Minibinder design against a Bacillota nucleotidyltransferase substrate binding protein like protein

A glycine, which has no side chain, left a stretch of helical backbone open amid methionine and isoleucine residues at this site. The target was a nucleotidyltransferase substrate binding protein like protein from Bacillota, and the binder was an 81-residue miniprotein. All structures and outcomes here were computed rather than measured, so they may be mistaken.

Target sequence: MNNRDFQIISKIFKEIEVVEDLIVGFNLEKFSSDERTKRAVCMTIINIGELTKSLTEDFKDAYNNIPWKSIAGMRDITAHKYQTLKVGDVWVTILNDIPKLKVQLNEILKDVLD

Starting binder: GLSLRELARDALDVLEFSGADSPRAREIIERLREIIERPDDEEIKRELEEALDEILEGVPFPFSIFREEFARIRDEVIAYQ

At the start, binder Phe17, Phe63, Ile65 and Phe66 covered the surface around target Gly73, Met74 and Ile77. Each candidate carried one or two replacements in the parent, meaning the best binder up to that point.

Candidate 1. Gly19Ile and Glu69Thr replaced a loop glycine that grazed target Lys69 and a glutamate lying against target Ile77, near Asp89. The ranking hardly moved, and the parent stayed. The Ile19 backbone hydrogen-bonded to target Lys69, and Thr69 touched target Ile77 and Thr84. Binder Asp21 lost its salt bridge to Lys69, which may have offset the gains.

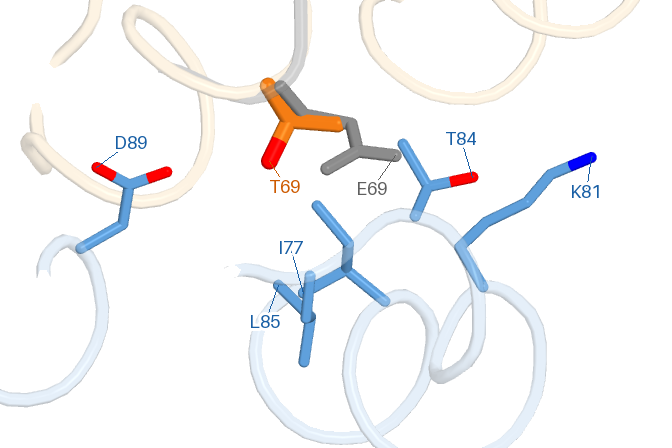
Glu69Thr is shown with the old side chain gray, the new one orange, and target Ile77, Lys81, Thr84, Leu85 and Asp89 blue. In every panel, a dashed line is a polar contact in that particular model; only those that persist from model to model count as bonds in the text.

Candidate 2. Asp10Phe removed a first-helix aspartate that formed a salt bridge with target Lys81. The candidate ranked lower and was dropped. Phe10 still rested against the lysine, but that contact apparently did not repay the loss of the charge pair.

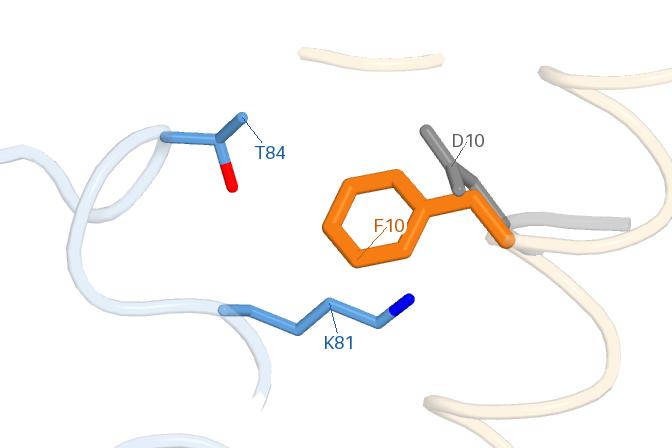
Asp10Phe is shown beside target Lys81 and Thr84.

Candidate 3. Phe66Tyr and Glu69Gln altered the fourth helix, where Phe66 covered target Ser70, Gly73, Met74 and Ile77, and Glu69 sat near the like charge of target Asp89. The pair came out ahead in the prediction and was carried forward. Tyr66 kept the ring contacts and added hydrogen bonds to the backbone of Ser70, Gly73 and Met74. Gln69 only brushed the target, while binder Arg72 gained a salt bridge to Asp89. The new hydroxyl, reduced repulsion or both could have helped.

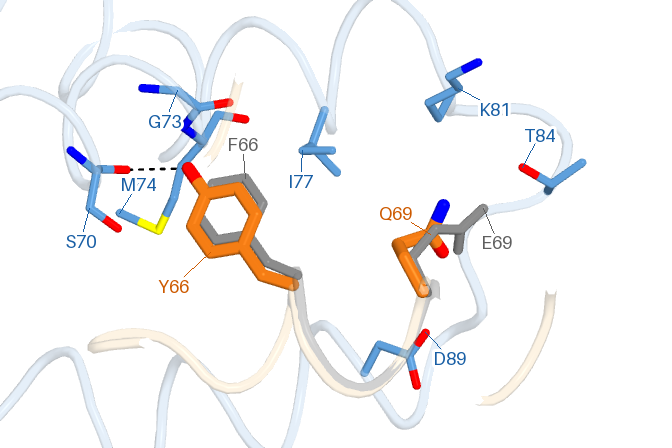
Phe66Tyr and Glu69Gln appear with target Ser70, Gly73, Met74, Ile77 and Asp89.

Candidate 4. Asp10Phe was tried in the new parent, where Asp10 still paired with target Lys81. The predicted effect was positive, and the replacement was kept. This time Phe10 lay against target Thr84, while binder Gln69 gained contact with target Leu85 and a hydrogen bond to Asp89. Binder Asp13 had acquired its own salt bridge to Lys81 in candidate 3, perhaps making Asp10 dispensable.

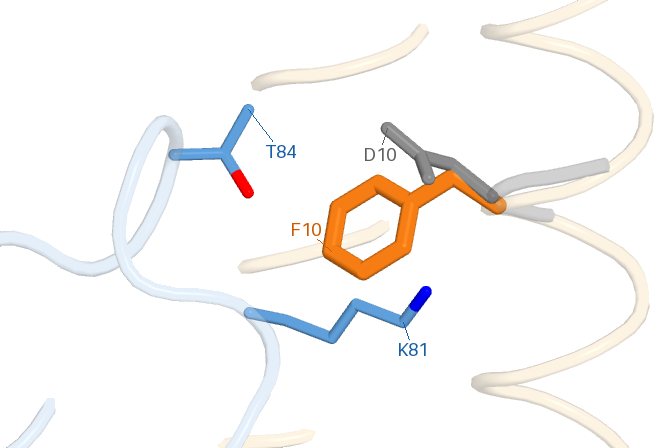
Asp10Phe is drawn with target Lys81 and Thr84.

Candidate 5. Pro62Ser and Gln69Met replaced a loop proline resting on target Pro67 and Ser70 and a glutamine hydrogen-bonded to target Thr84 and Asp89. This candidate ranked far lower. Ser62 touched only Pro67, and Met69 lay against target Ile77, Thr84 and Leu85 without those hydrogen bonds. Either the lost bonds or a looser loop could have been responsible.

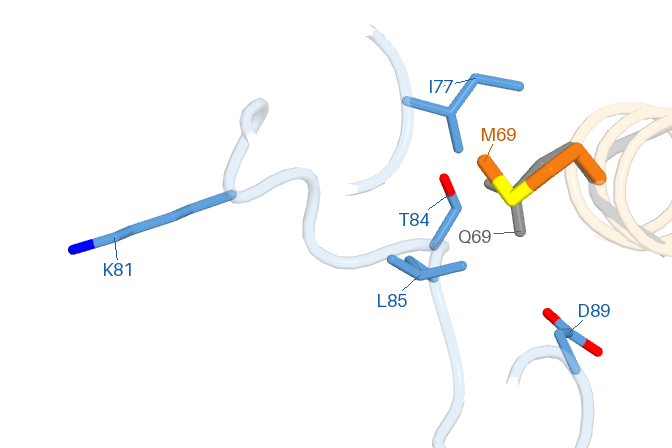
Gln69Met is shown among target Ile77, Lys81, Thr84, Leu85 and Asp89.

Candidate 6. Pro62Ser was paired with Ser64Gly, at a serine that touched target Val92 and bonded to Asp97 through both side chain and backbone. The prediction was about level, leaving the parent in place. Ser62 again touched only target Pro67. Gly64 kept the backbone bond to Asp97, and binder Ile65 added another, possibly compensating for the missing hydroxyl. Tolerance of Ser62 here pointed to Met69 as the likelier problem in candidate 5.

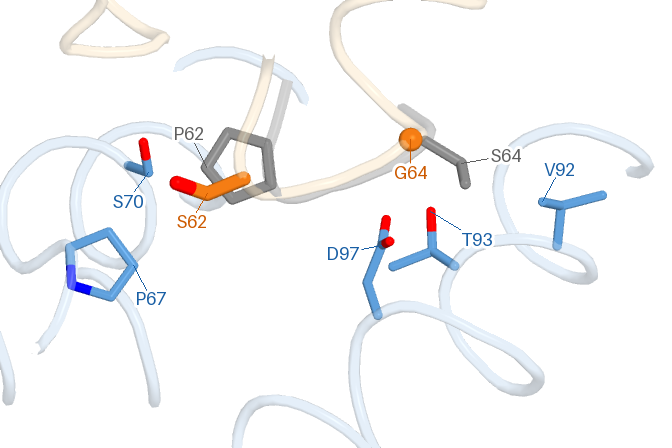
Pro62Ser and Ser64Gly appear with target Pro67, Ser70, Val92, Thr93 and Asp97.

Candidate 7. Phe17Arg and Arg72Tyr changed a ring lying on target Asp76 and Ile77 and an arginine that touched target Thr84 and Lys86 while pairing with Asp89. The predicted effect was strongly negative. Arg17 formed a salt bridge with Asp76 but left Ile77, and Tyr72 retained only Thr84. The new charge pair seemingly could not cover these losses, though neither replacement was tested alone.

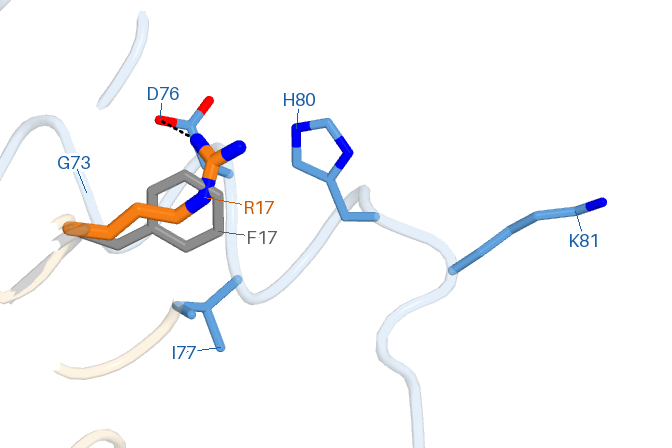
Phe17Arg is drawn with target Gly73, Asp76, Ile77, His80 and Lys81.

Candidate 8. Glu68Leu replaced a fourth-helix glutamate that sat against target Asp89. The candidate ranked higher and became the parent. Leu68 touched both Asp89 and target Val92, while binder Ile65 settled against target Thr93 and binder Gln69 bonded to the backbone of target Leu85. Leucine probably relieved repulsion between the two acids while adding nonpolar contact.

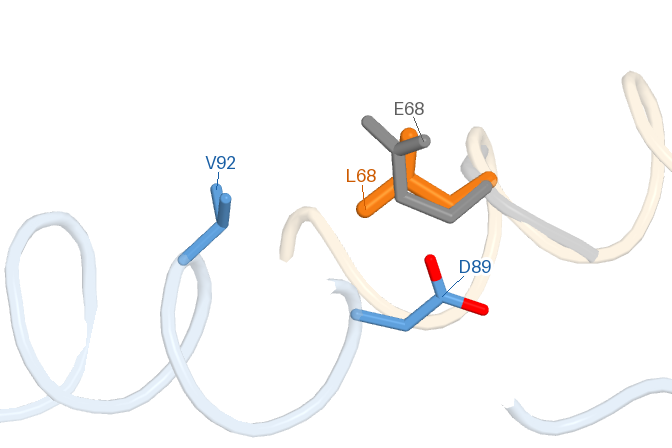
Glu68Leu is shown beside target Asp89 and Val92.

Candidate 9. Ser18Asn and Leu68Ser altered a serine whose backbone bonded to target Ser70 and the leucine on target Asp89 and Val92. Together they came out far behind in the prediction. Asn18 preserved the backbone bond. Ser68 hydrogen-bonded to Asp89 but no longer reached Val92, and binder Gln69 lost its bonds to target Leu85 and Asp89. Losing the leucine seemed the likelier cause, although it was not isolated.

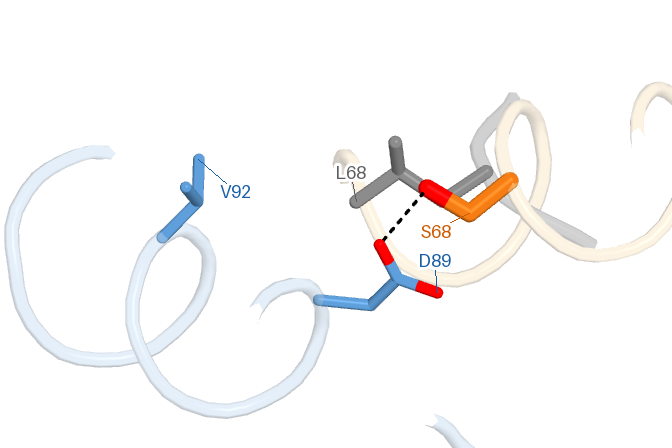
Leu68Ser is shown beside target Asp89 and Val92.

Candidate 10. Phe17Gln exchanged the ring spanning target Asp76, Ile77 and His80 for an amide. It ranked below the parent. Gln17 touched only Asp76, suggesting that the broad ring mattered for covering the isoleucine and histidine.

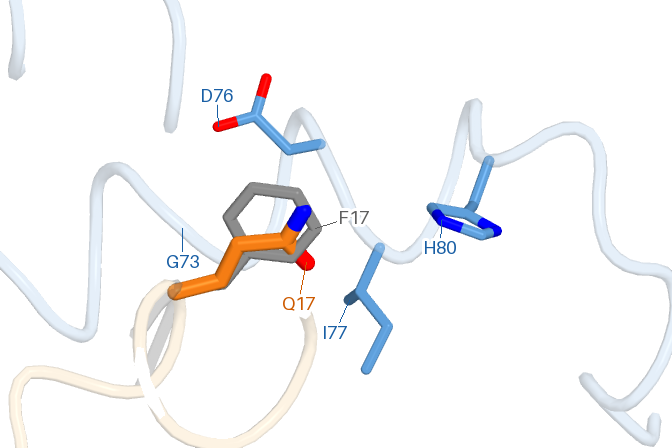
Phe17Gln appears with target Gly73, Asp76, Ile77 and His80.

Candidate 11. Phe17Glu put an acid in place of the same ring on target Asp76, Ile77 and His80. The predicted effect was negative. Glu17 hydrogen-bonded to target Tyr82, but gave up Ile77 and His80 and brought a like charge close to Asp76. Since neutral glutamine had also fallen behind, lost coverage was the simplest shared explanation.

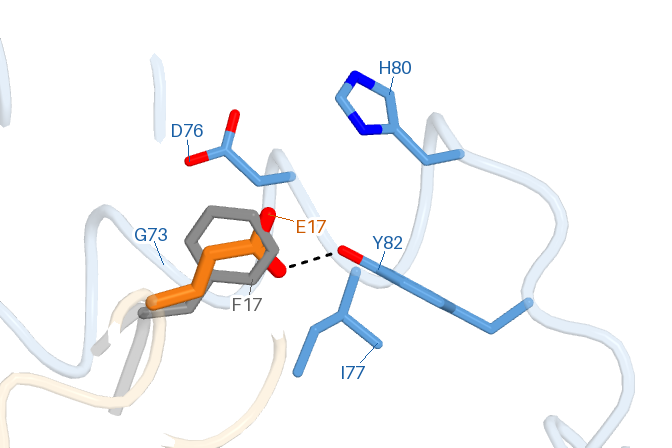
Phe17Glu appears with target Gly73, Asp76, Ile77, His80 and Tyr82.

Candidate 12. Tyr66Met replaced the tyrosine that lay over target Gly73 and, in this parent, bonded to the backbone of target Ser70 and Met74. The candidate ranked much lower. Met66 touched the same target residues but made neither bond, and binder Gln69 lost its bonds to target Thr84 and Leu85. Flexible nonpolar contact was apparently no substitute for a rigid ring bearing a hydroxyl.

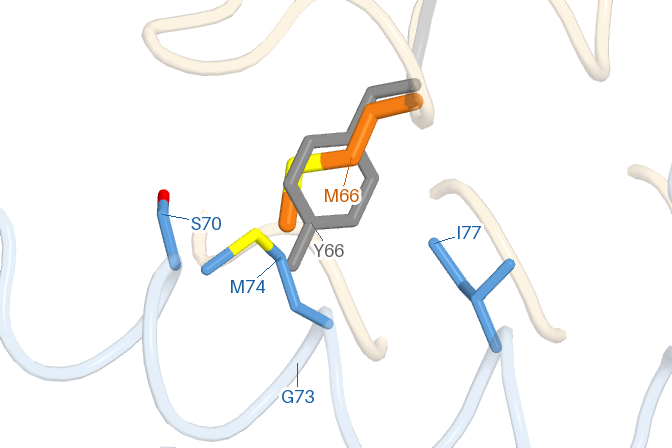
Tyr66Met is drawn with target Ser70, Gly73, Met74 and Ile77.

Candidate 13. Tyr66His and Leu68Asn changed both that backbone-bonded tyrosine and the leucine on target Asp89 and Val92. The prediction put the pair far behind. His66 kept the ring contacts but bonded to the target backbone at Gly73 instead, while Asn68 bonded to Asp89 and lost Val92. Both changes echoed earlier setbacks, so each may have contributed.

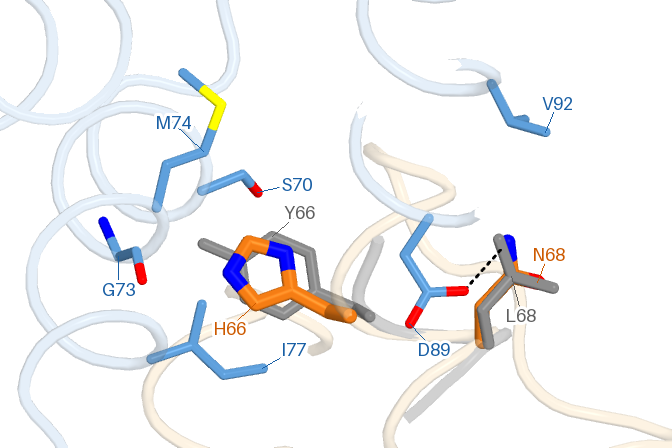
Tyr66His and Leu68Asn appear with target Ser70, Gly73, Met74, Ile77, Asp89 and Val92.

Candidate 14. Asp13Glu lengthened a first-helix acid that scarcely reached target Tyr82. The predicted effect was neutral, and the parent was retained. Glu13 gained a hydrogen bond to Tyr82, perhaps worth little where water could compete for it.

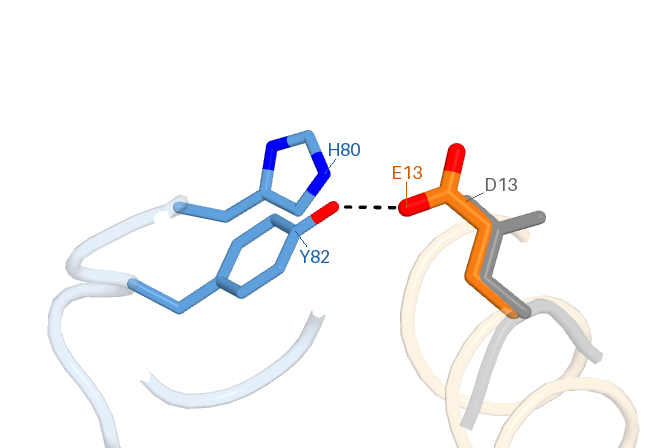
Asp13Glu is shown beside target His80 and Tyr82.

Candidate 15. Ser64Asn replaced the serine bonded to target Asp97. It ranked about level with the parent and was not kept. Asn64 preserved that bonding and touched target Val92, and the neighbouring binder loop reached target Lys100. Binder Ile65 and Gln69 lost bonds to target Thr93 and Leu85, respectively, so gains and losses may have cancelled.

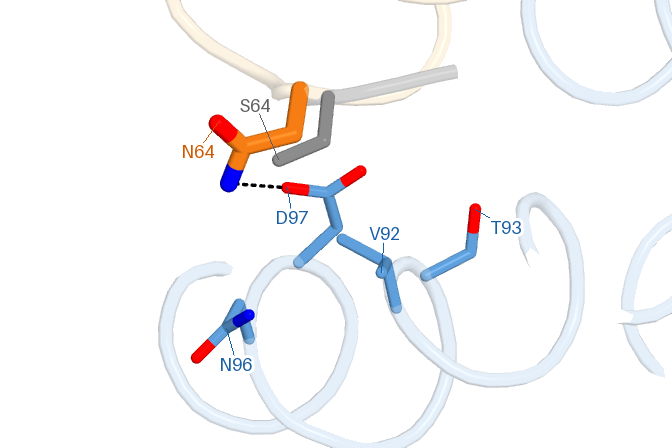
Ser64Asn is drawn with target Val92, Thr93, Asn96 and Asp97.

Candidate 16. Phe10Tyr and Tyr66Trp enlarged two aromatic residues, the first lying on target Tyr82 and Thr84 and the second bonded to the backbone of target Ser70 and Met74. The candidate came out behind in the prediction. Tyr10 shifted to target Lys81. Trp66 traded the backbone bonds for one to the Ser70 side chain, and binder Val14 and Ile65 lost contact with target Ile77. The bulkier ring may have displaced its neighbours, although Tyr10 could share the blame.

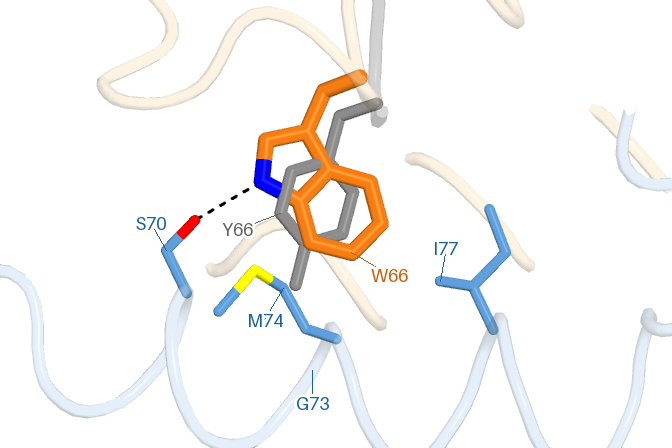
Tyr66Trp is drawn with target Ser70, Gly73, Met74 and Ile77.

The best design overall was candidate 8, which carried Asp10Phe, Phe66Tyr, Glu68Leu and Glu69Gln. It ranked far higher than the start, and its interface was predicted with confidence.

Final binder: GLSLRELARFALDVLEFSGADSPRAREIIERLREIIERPDDEEIKRELEEALDEILEGVPFPFSIYRLQFARIRDEVIAYQ

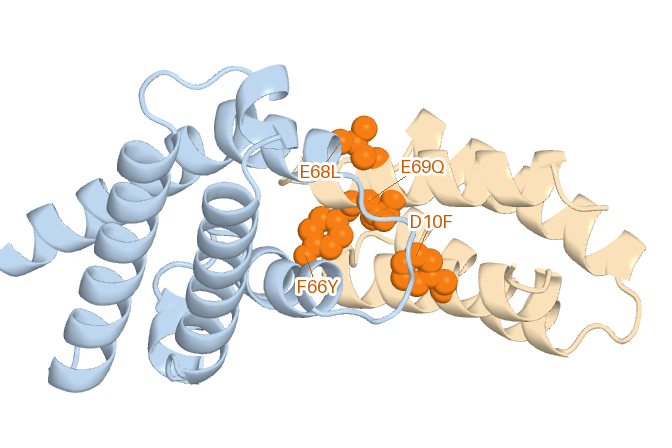
The final complex is shown with the target pale blue, the binder pale orange, and side chains that differ from the start as orange spheres.

The predictions favored a nonpolar core with well-placed hydrogen bonds. Binder position 66 did best with tyrosine, whose ring covered target Gly73 while its hydroxyl reached the helix backbone. Position 17 preferred phenylalanine over target Ile77 and His80. Binder Phe63 and Ile65 completed this core but were never varied.

Around target Asp89, the favored binder arrangement was leucine at 68 reaching target Val92, a neutral hydrogen-bonding glutamine at 69, and a salt-bridging arginine at 72, although evidence for the last two came only from paired replacements. Phenylalanine at 10 helped only after positions 66 and 69 had changed, while positions 13 and 64 tolerated the modest changes tried.

The predictions argued against an acid at binder position 68, polar or charged residues at 17, and methionine at 66. Paired replacements also cast doubt on small polar residues at 68, methionine at 69, and histidine or tryptophan at 66. New polar contacts made at the cost of covering target Ile77 or Val92 repeatedly failed to raise the ranking.